# Designing a helical minibinder for a Solanum RNase H family protein

A surface that mixes oily and charged side chains asks two things of a binder. Nonpolar groups need close-fitting partners that shelter them from water, while charged groups need compensation for any water they lose. The site here presents that problem: a mostly helical patch of methionine, leucine and tryptophan, mingled with lysine, arginine and aspartate. It belongs to an RNase H family protein from Solanum, and the sequence may represent just one domain.

Target sequence: MEVMKNFTESQDKRIGSSIEKMGDRDRSDVRGQVYSILESPVFELYTTEQRIKAAMILCKDDKKMELFLRMGEHDRQTMMWMAVHDKL

The starting binder has 83 residues and meets the site with two helices.

Starting design: SNLSPEEKEELREYLRELIIDLEYDADKAEKRVLKQAKKVGSAIAKGDKEGADEHADELMKLLAVFEKISRNLDRARAHLAAV

Here is the predicted structure of the unmutated complex.
Amino acid sequence: MEVMKNFTESQDKRIGSSIEKMGDRDRSDVRGQVYSILESPVFELYTTEQRIKAAMILCKDDKKMELFLRMGEHDRQTMMWMAVHDKL
Amino acid sequence: SNLSPEEKEELREYLRELIIDLEYDADKAEKRVLKQAKKVGSAIAKGDKEGADEHADELMKLLAVFEKISRNLDRARAHLAAV
């Protein structure tokens, strides 16, 4: 942490702003992919309300979303179960 | 206020080593998450509600660890790029 203290405040602000912009854009693309997966036939037995709830919970954390996309189908079903049962 | 060229190179080397360690830790943490997710799924499939709840609690802890490491890795990579 303190090793970067000598970084000028201007440079710190530019780095922070750039990271946020990339994160926001990447997060938007990832959210779309999560929504698409949750609308797939794999989750047809869940209600529309349950799928929306899970999407909102998963999409609040960019690392959770990214992991969800890398998971296999069975692990995604576990994550859906976790979200619907308020375990996330 | 600005680092000398020598200090910048020392910082880059530190960040490169940190990134290698974080990449290893993140990969290990992800594998632990996936393994735990399978335990939860297995318990659900067997109707073992108490087991599923116990495994889910652990999965949440492992997810938090993975997420923290992943954010630190992002930050380290961004810092290295800015030096």
């Amino acid at each position: 942490m303190e090793v970067m203290k000598n970084f000028t405040e201007s440079q710190d602000k530019r780095i922070g702003s750039s990271i946020e912009k990339m994160g926001d854009r990447d997060r938007s693309d990832v959210r779309g992919q999560v929504y698409s997966i949750l609308e797939s036939p794999v989750f047809e037995l869940y209600t529309t309300e349950q799928r929306i709830k899970a999407a909102m919970i998963l999409c609040k954390d960019d690392k959770k979303m990214e992991l969800f996309l890398r998971m296999g189908e069975h692990d995604r079903q576990t994550m859906m179960w976790m979200a619907v049962h308020d375990k996330l | 206020s600005n680092l000398s060229p020598e200090e910048k190179e020392e910082l880059r080397e530190y960040l490169r080593e940190l990134i290698i360690d974080l990449e290893y830790d993140a990969d290990k943490a992800e594998k632990r998450v996936l393994k735990q997710a399978k335990k939860v799924g297995s318990a659900i499939a067997k109707g073992d509600k108490e087991g599923a709840d116990e495994h889910a609690d652990e999965l949440m802890k492992l997810l938090a660890v993975f997420e923290k490491i992943s954010r630190n890795l992002d930050r380290a990579r961004a810092h290295l790029a800015a030096v």

Every structure and outcome below is computed, so even a believable effect on binding remains an unmeasured prediction. In each trial, a script makes one change to the incumbent, the best design so far, and the two are compared.

1. L59H is predicted to impair binding severely, and the incumbent stays. The binder's L59, on the second helix, rests against target M82. With histidine there, the complex has no reliable modelled arrangement, so there are no new contacts to read. A polar, flat ring is plausibly a poor substitute for leucine's shape against a methionine.

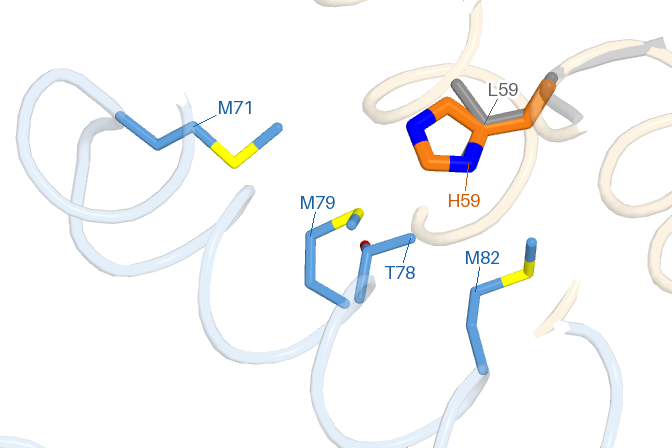
L59H laid onto the earlier pose near target M71, T78, M79 and M82, with the old side chain gray, the new one orange and target residues blue. These views use one predicted model apiece and draw its polar contacts as dashes; the text counts only contacts that most of the models share.

2. K38M ranks far worse and is dropped. On the binder's first helix, K38 forms a salt bridge with target D75. Methionine has similar reach but no charge, and the variant cannot be placed on the target with confidence. The charge pair probably helps to locate this helix.

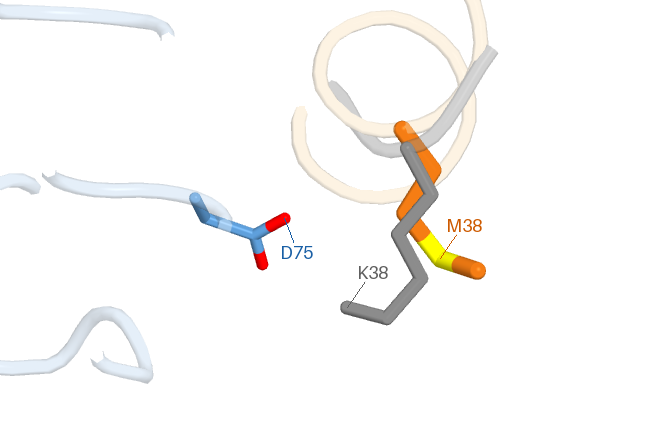
K38M beside target D75.

3. A37L is predicted to improve binding and becomes the incumbent. The first-helix alanine touches target D75 and T78, with a backbone hydrogen bond to T78. Leucine contacts both residues and also reaches target M71 and M79, though the hydrogen bond is no longer seen. The binder shifts, bringing its V40 against target M82, while binder V33, M60 and L63 lose contact with target L67, K87 and M79, respectively. Filling nonpolar space beside the methionines appears to outweigh those losses.

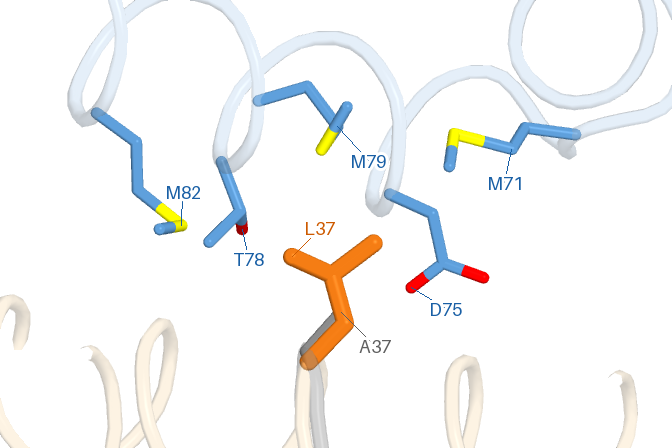
A37L among target M71, D75, T78, M79 and M82, with the old binder laid onto the new pose.

4. With E30N, the design ranks much worse, so glutamate stays. Binder E30 does two jobs on the first helix: it lies against target L67 and forms a salt bridge with target R70. Asparagine, shorter and neutral, only grazes them, and the pose moves. Reach and charge may both matter, but this change removes them together.

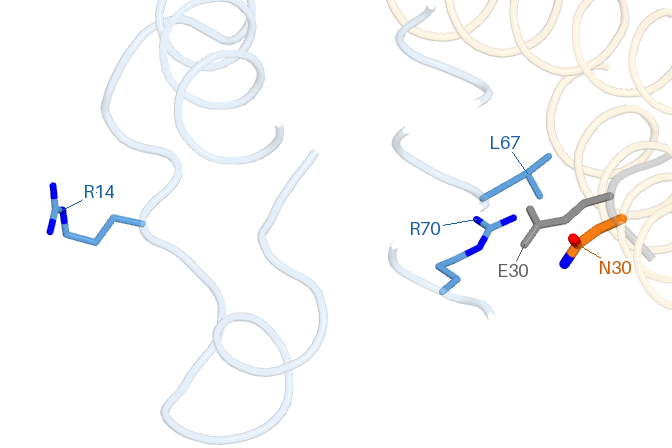
E30N with target R14, L67 and R70.

5. E67L is predicted to impair binding and is set aside. Binder E67, on the second helix, has mixed surroundings: it contacts target K63 and pairs with K64, but sits near the like charge of target D61. Leucine removes that repulsion and touches both lysines, yet cannot form the salt bridge. The attraction seems to be worth more than the repulsion costs.

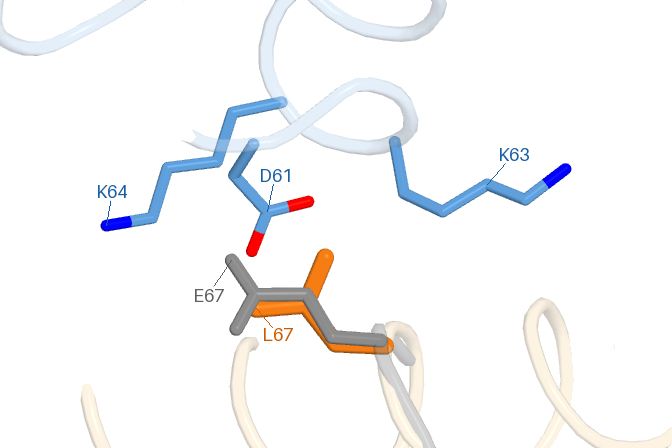
E67L near target D61, K63 and K64, with the old binder laid onto the new pose.

6. A56M ranks far below the incumbent and is discarded. In the incumbent, this second-helix alanine only brushes target M82 and K87. Methionine makes fuller contact with both, but the binder moves, separating its V40 from target M82 and breaking the salt bridge between its D53 and target K87. The likely lesson is that a lightly engaged residue does not always have spare room around it.

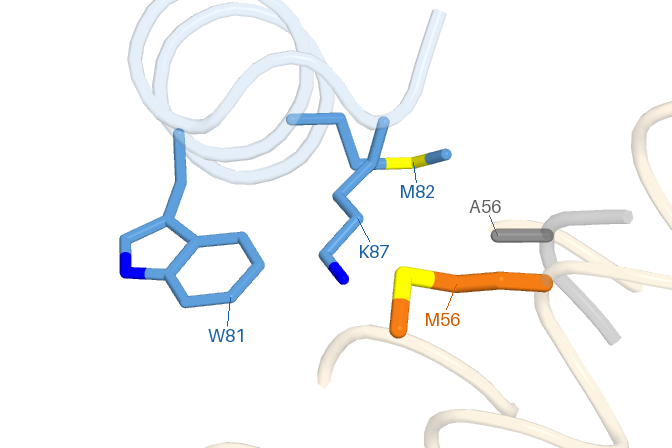
A56M next to target W81, M82 and K87.

7. L59I is predicted to impair binding greatly, leaving the incumbent in place. Isoleucine still touches target M82, as leucine does. Elsewhere, binder A56 gains contact with target K87 and binder E67 with target D61, but E67 loses its salt bridge to target K64, and binder L37 leaves target M79. Isoleucine branches closer to the backbone, which may disturb how the helices sit. Taken with the histidine result, this suggests that position 59 needs leucine's shape as well as its nonpolar character.

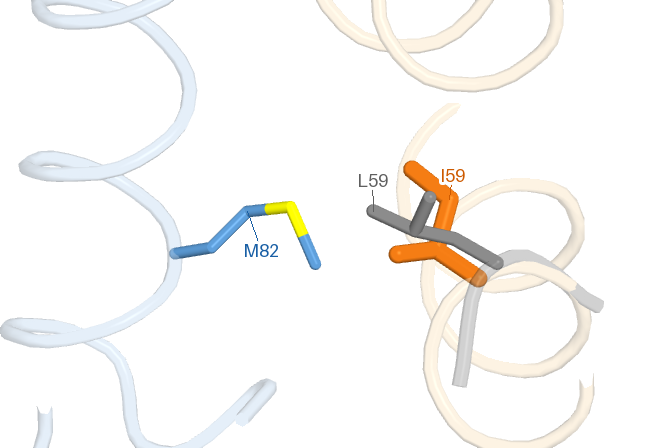
L59I against target M82.

8. S70K ranks worse and is not kept. The binder's small second-helix serine sits against target K63. Lysine keeps that contact but brings a positive charge close to target R70, and the pose shifts. Repulsion in an already positive neighborhood is a reasonable explanation.

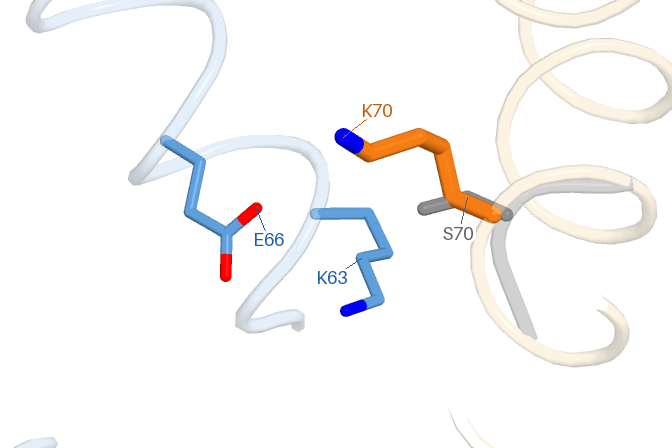
S70K near target K63 and E66, with the old binder laid onto the new pose.

9. F66W is predicted to improve binding, and it joins A37L in the incumbent. Phenylalanine at this second-helix position contacts target L67. Tryptophan holds on to L67 and extends to target K63, although binder V40 loses contact with target M82. Lysine has a long hydrocarbon stem beneath its charge, and the broader ring probably benefits from covering it.

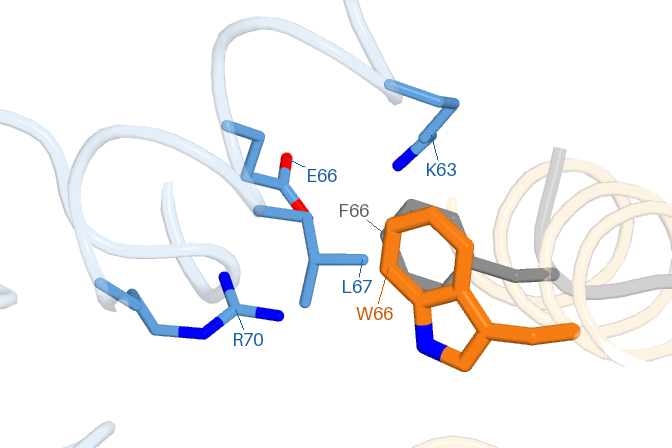
F66W with target K63, E66, L67 and R70.

10. L63F ranks better and is carried forward with A37L and F66W. About one helical turn from binder W66, the incumbent's L63 makes only glancing contact with target K64, L67 and L88. Phenylalanine settles against target K64 and M79. As the pose adjusts, binder L34 meets target L67, and binder D57 forms a salt bridge with target K87. The ring seems to fill a loosely occupied space, though the new contacts elsewhere may share the credit.

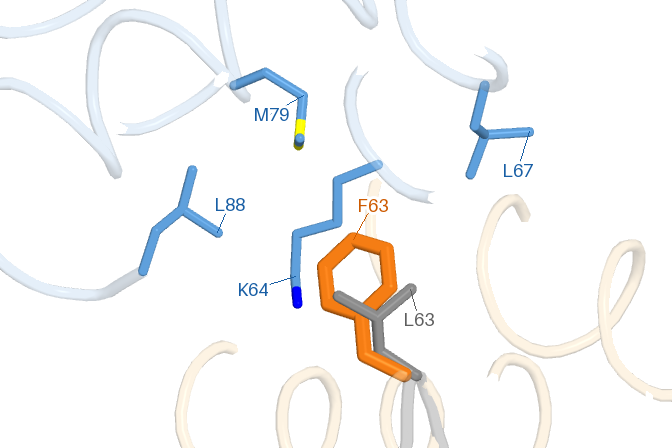
L63F among target K64, L67, M79 and L88, with the old binder laid onto the new pose.

11. S1N leaves predicted binding essentially unchanged, and the incumbent stands. Neither serine nor asparagine keeps a steady hold on the target from the binder's N-terminal loop. Swapping one small polar group for another here presumably makes little difference to the interface.

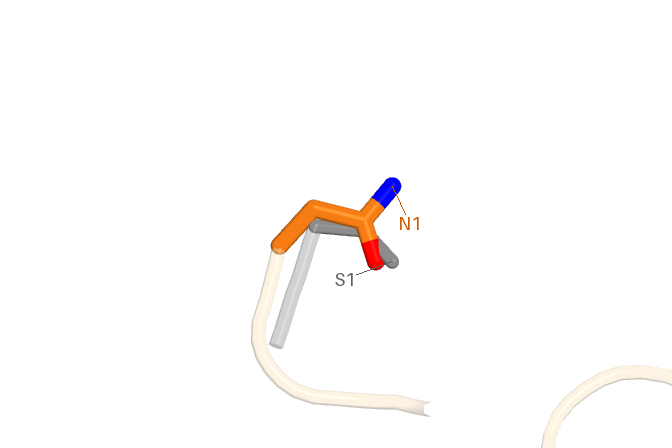
S1N with the old binder laid onto the new pose and no target residue near enough to draw.

12. For L37W, the ranking is far worse, and leucine remains. Tryptophan retains leucine's contacts with target M71, D75, T78 and M79, adds M82, and hydrogen-bonds to the backbone of D75. Binder F63 also picks up target K63 and L67, and binder W66 reaches target E66. However, binder L34 loses target L67, binder F63 loses target M79, and the salt bridge from binder E67 to target K64 breaks. Position 37 appears to have a preferred size: alanine underfills it, while tryptophan makes its contacts at its neighbors' expense.

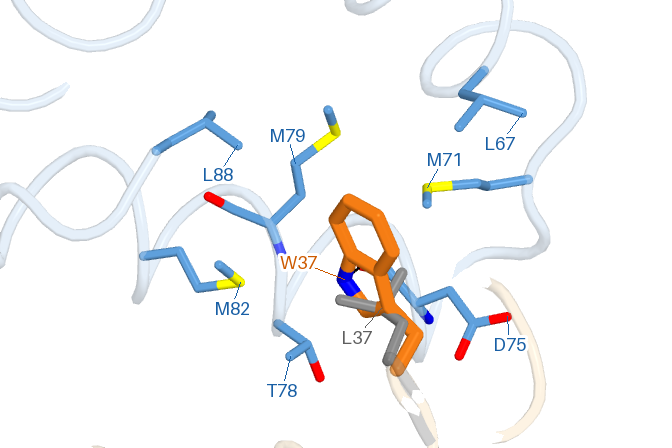
L37W surrounded by target L67, M71, D75, T78, M79, M82 and L88.

13. L11W ranks about level with the incumbent and is not adopted. This position lies on the binder's first helix, but neither side chain touches the target consistently. A large ring probably offers little without a partner surface to cover.

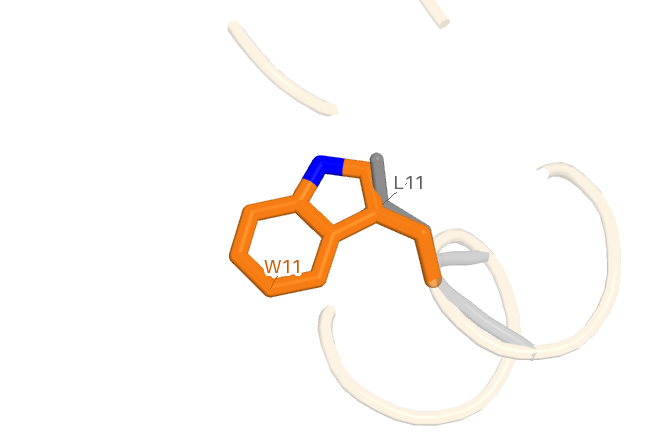
L11W with the old binder laid onto the new pose and no target residue within drawing range.

14. L3M has no appreciable effect on predicted binding, so leucine stays. The change exchanges two nonpolar residues in the binder's N-terminal loop. Neither has a lasting contact with the target, which fits the neutral result.

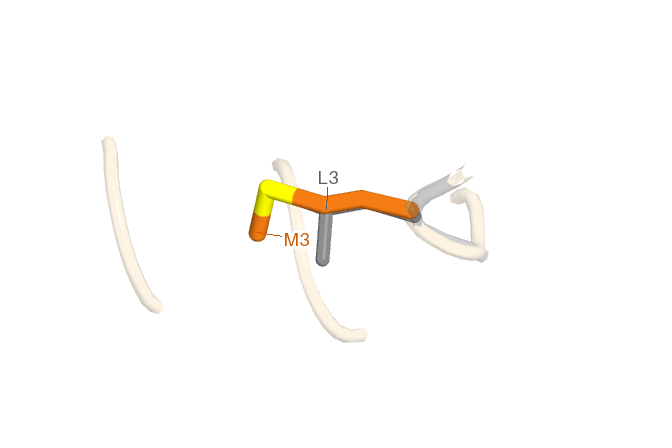
L3M with the old binder laid onto the new pose and no target residue close enough to show.

15. A82V ranks about the same, and the incumbent is retained. At the far end of the binder's second helix, alanine has no steady partner on the target. Valine reaches target I15, outside the main site. That small, peripheral contact apparently adds too little to matter.

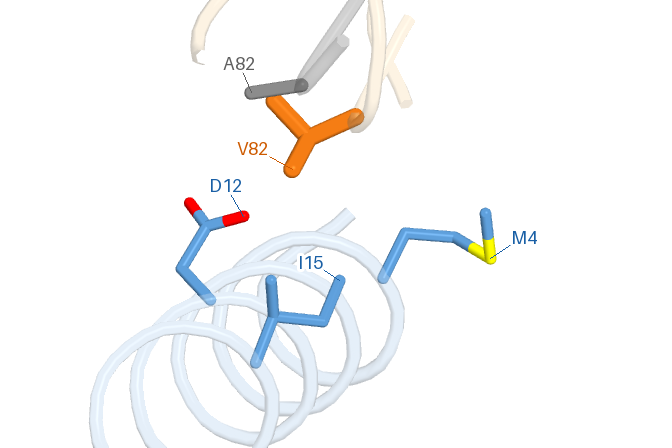
A82V near target M4, D12 and I15.

16. E67M is predicted to impair binding and is rejected. Like leucine at this binder position, methionine touches target K63 and K64 and removes the charge conflict with target D61, but gives up the salt bridge to K64. Binder F63 gains contact with target L67 without rescuing the design. A flexible nonpolar chain, too, seems unable to make up for the missing charge.

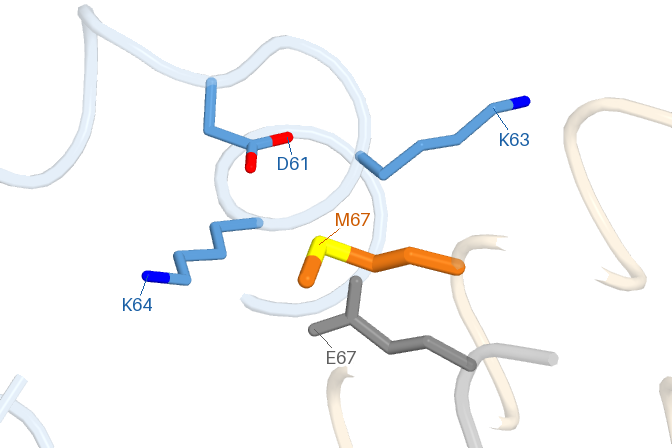
E67M beside target D61, K63 and K64.

17. E67Q ranks worse, so the binder keeps its glutamate. Glutamine has nearly the same shape, retains contact with target K63 and replaces the repulsion from target D61 with a hydrogen bond. The salt bridge to target K64 disappears, however, and the pose shifts. Binder F63 trades target M79 for K63 and L67, while binder W66 gains target E66. All three replacements at position 67 lose the same salt bridge, which points to negative charge as the useful feature.

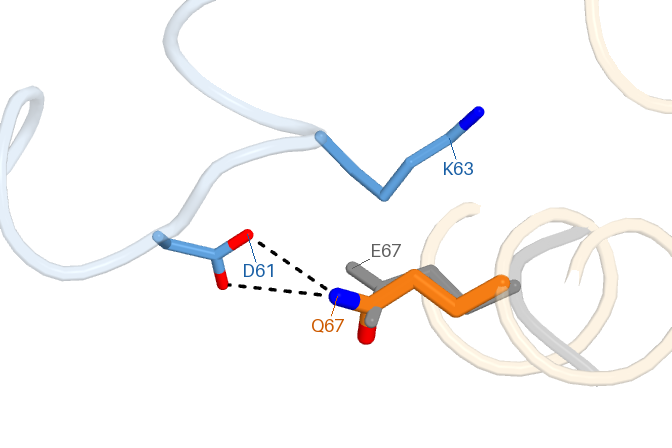
E67Q near target D61 and K63, with the old binder laid onto the new pose.

The best design overall carries A37L, L63F and F66W. It ranks far better than the start, and its interface is predicted with confidence.

Final design: SNLSPEEKEELREYLRELIIDLEYDADKAEKRVLKQLKKVGSAIAKGDKEGADEHADELMKLFAVWEKISRNLDRARAHLAAV

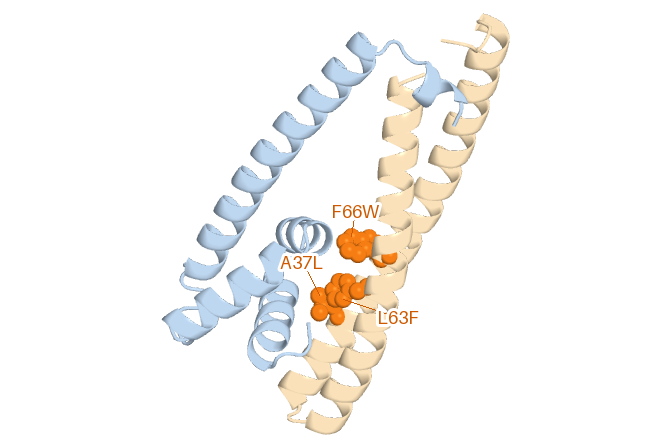
The final complex, with the target pale blue, the binder pale orange and the changed side chains as orange spheres.

For this target, the predictions favor a closely fitted nonpolar center. Binder position 37 does best with a medium-sized leucine against target M71, D75, T78 and M79, and position 59 with leucine against target M82. Aromatic rings suit positions 63 and 66: phenylalanine against target K64 and M79, and tryptophan across target K63 and L67. Binder L34, V40, I44, A52 and M60 complete the modelled packing on target L67, M71, T78, W81, M82 and L88, though no trial varies them.

Around that center, the predictions favor complementary charges: binder E30 for target R70, binder K38 for target D75, and binder E67 for target K64, even with target D61 nearby. The final model also pairs binder D57 with target K87, binder R71 with target D61 and D62, and binder D74 with target K63, all untested individually.

The computed rankings argue against neutralizing binder positions 30, 38 or 67, putting lysine at 70, or replacing L59 with histidine or isoleucine. They also discourage bulk that disrupts neighboring contacts, as tryptophan does at 37 and methionine at 56. Extra size is favored where it fills a gap in the main site, and it brings no predicted benefit at the outlying positions tried.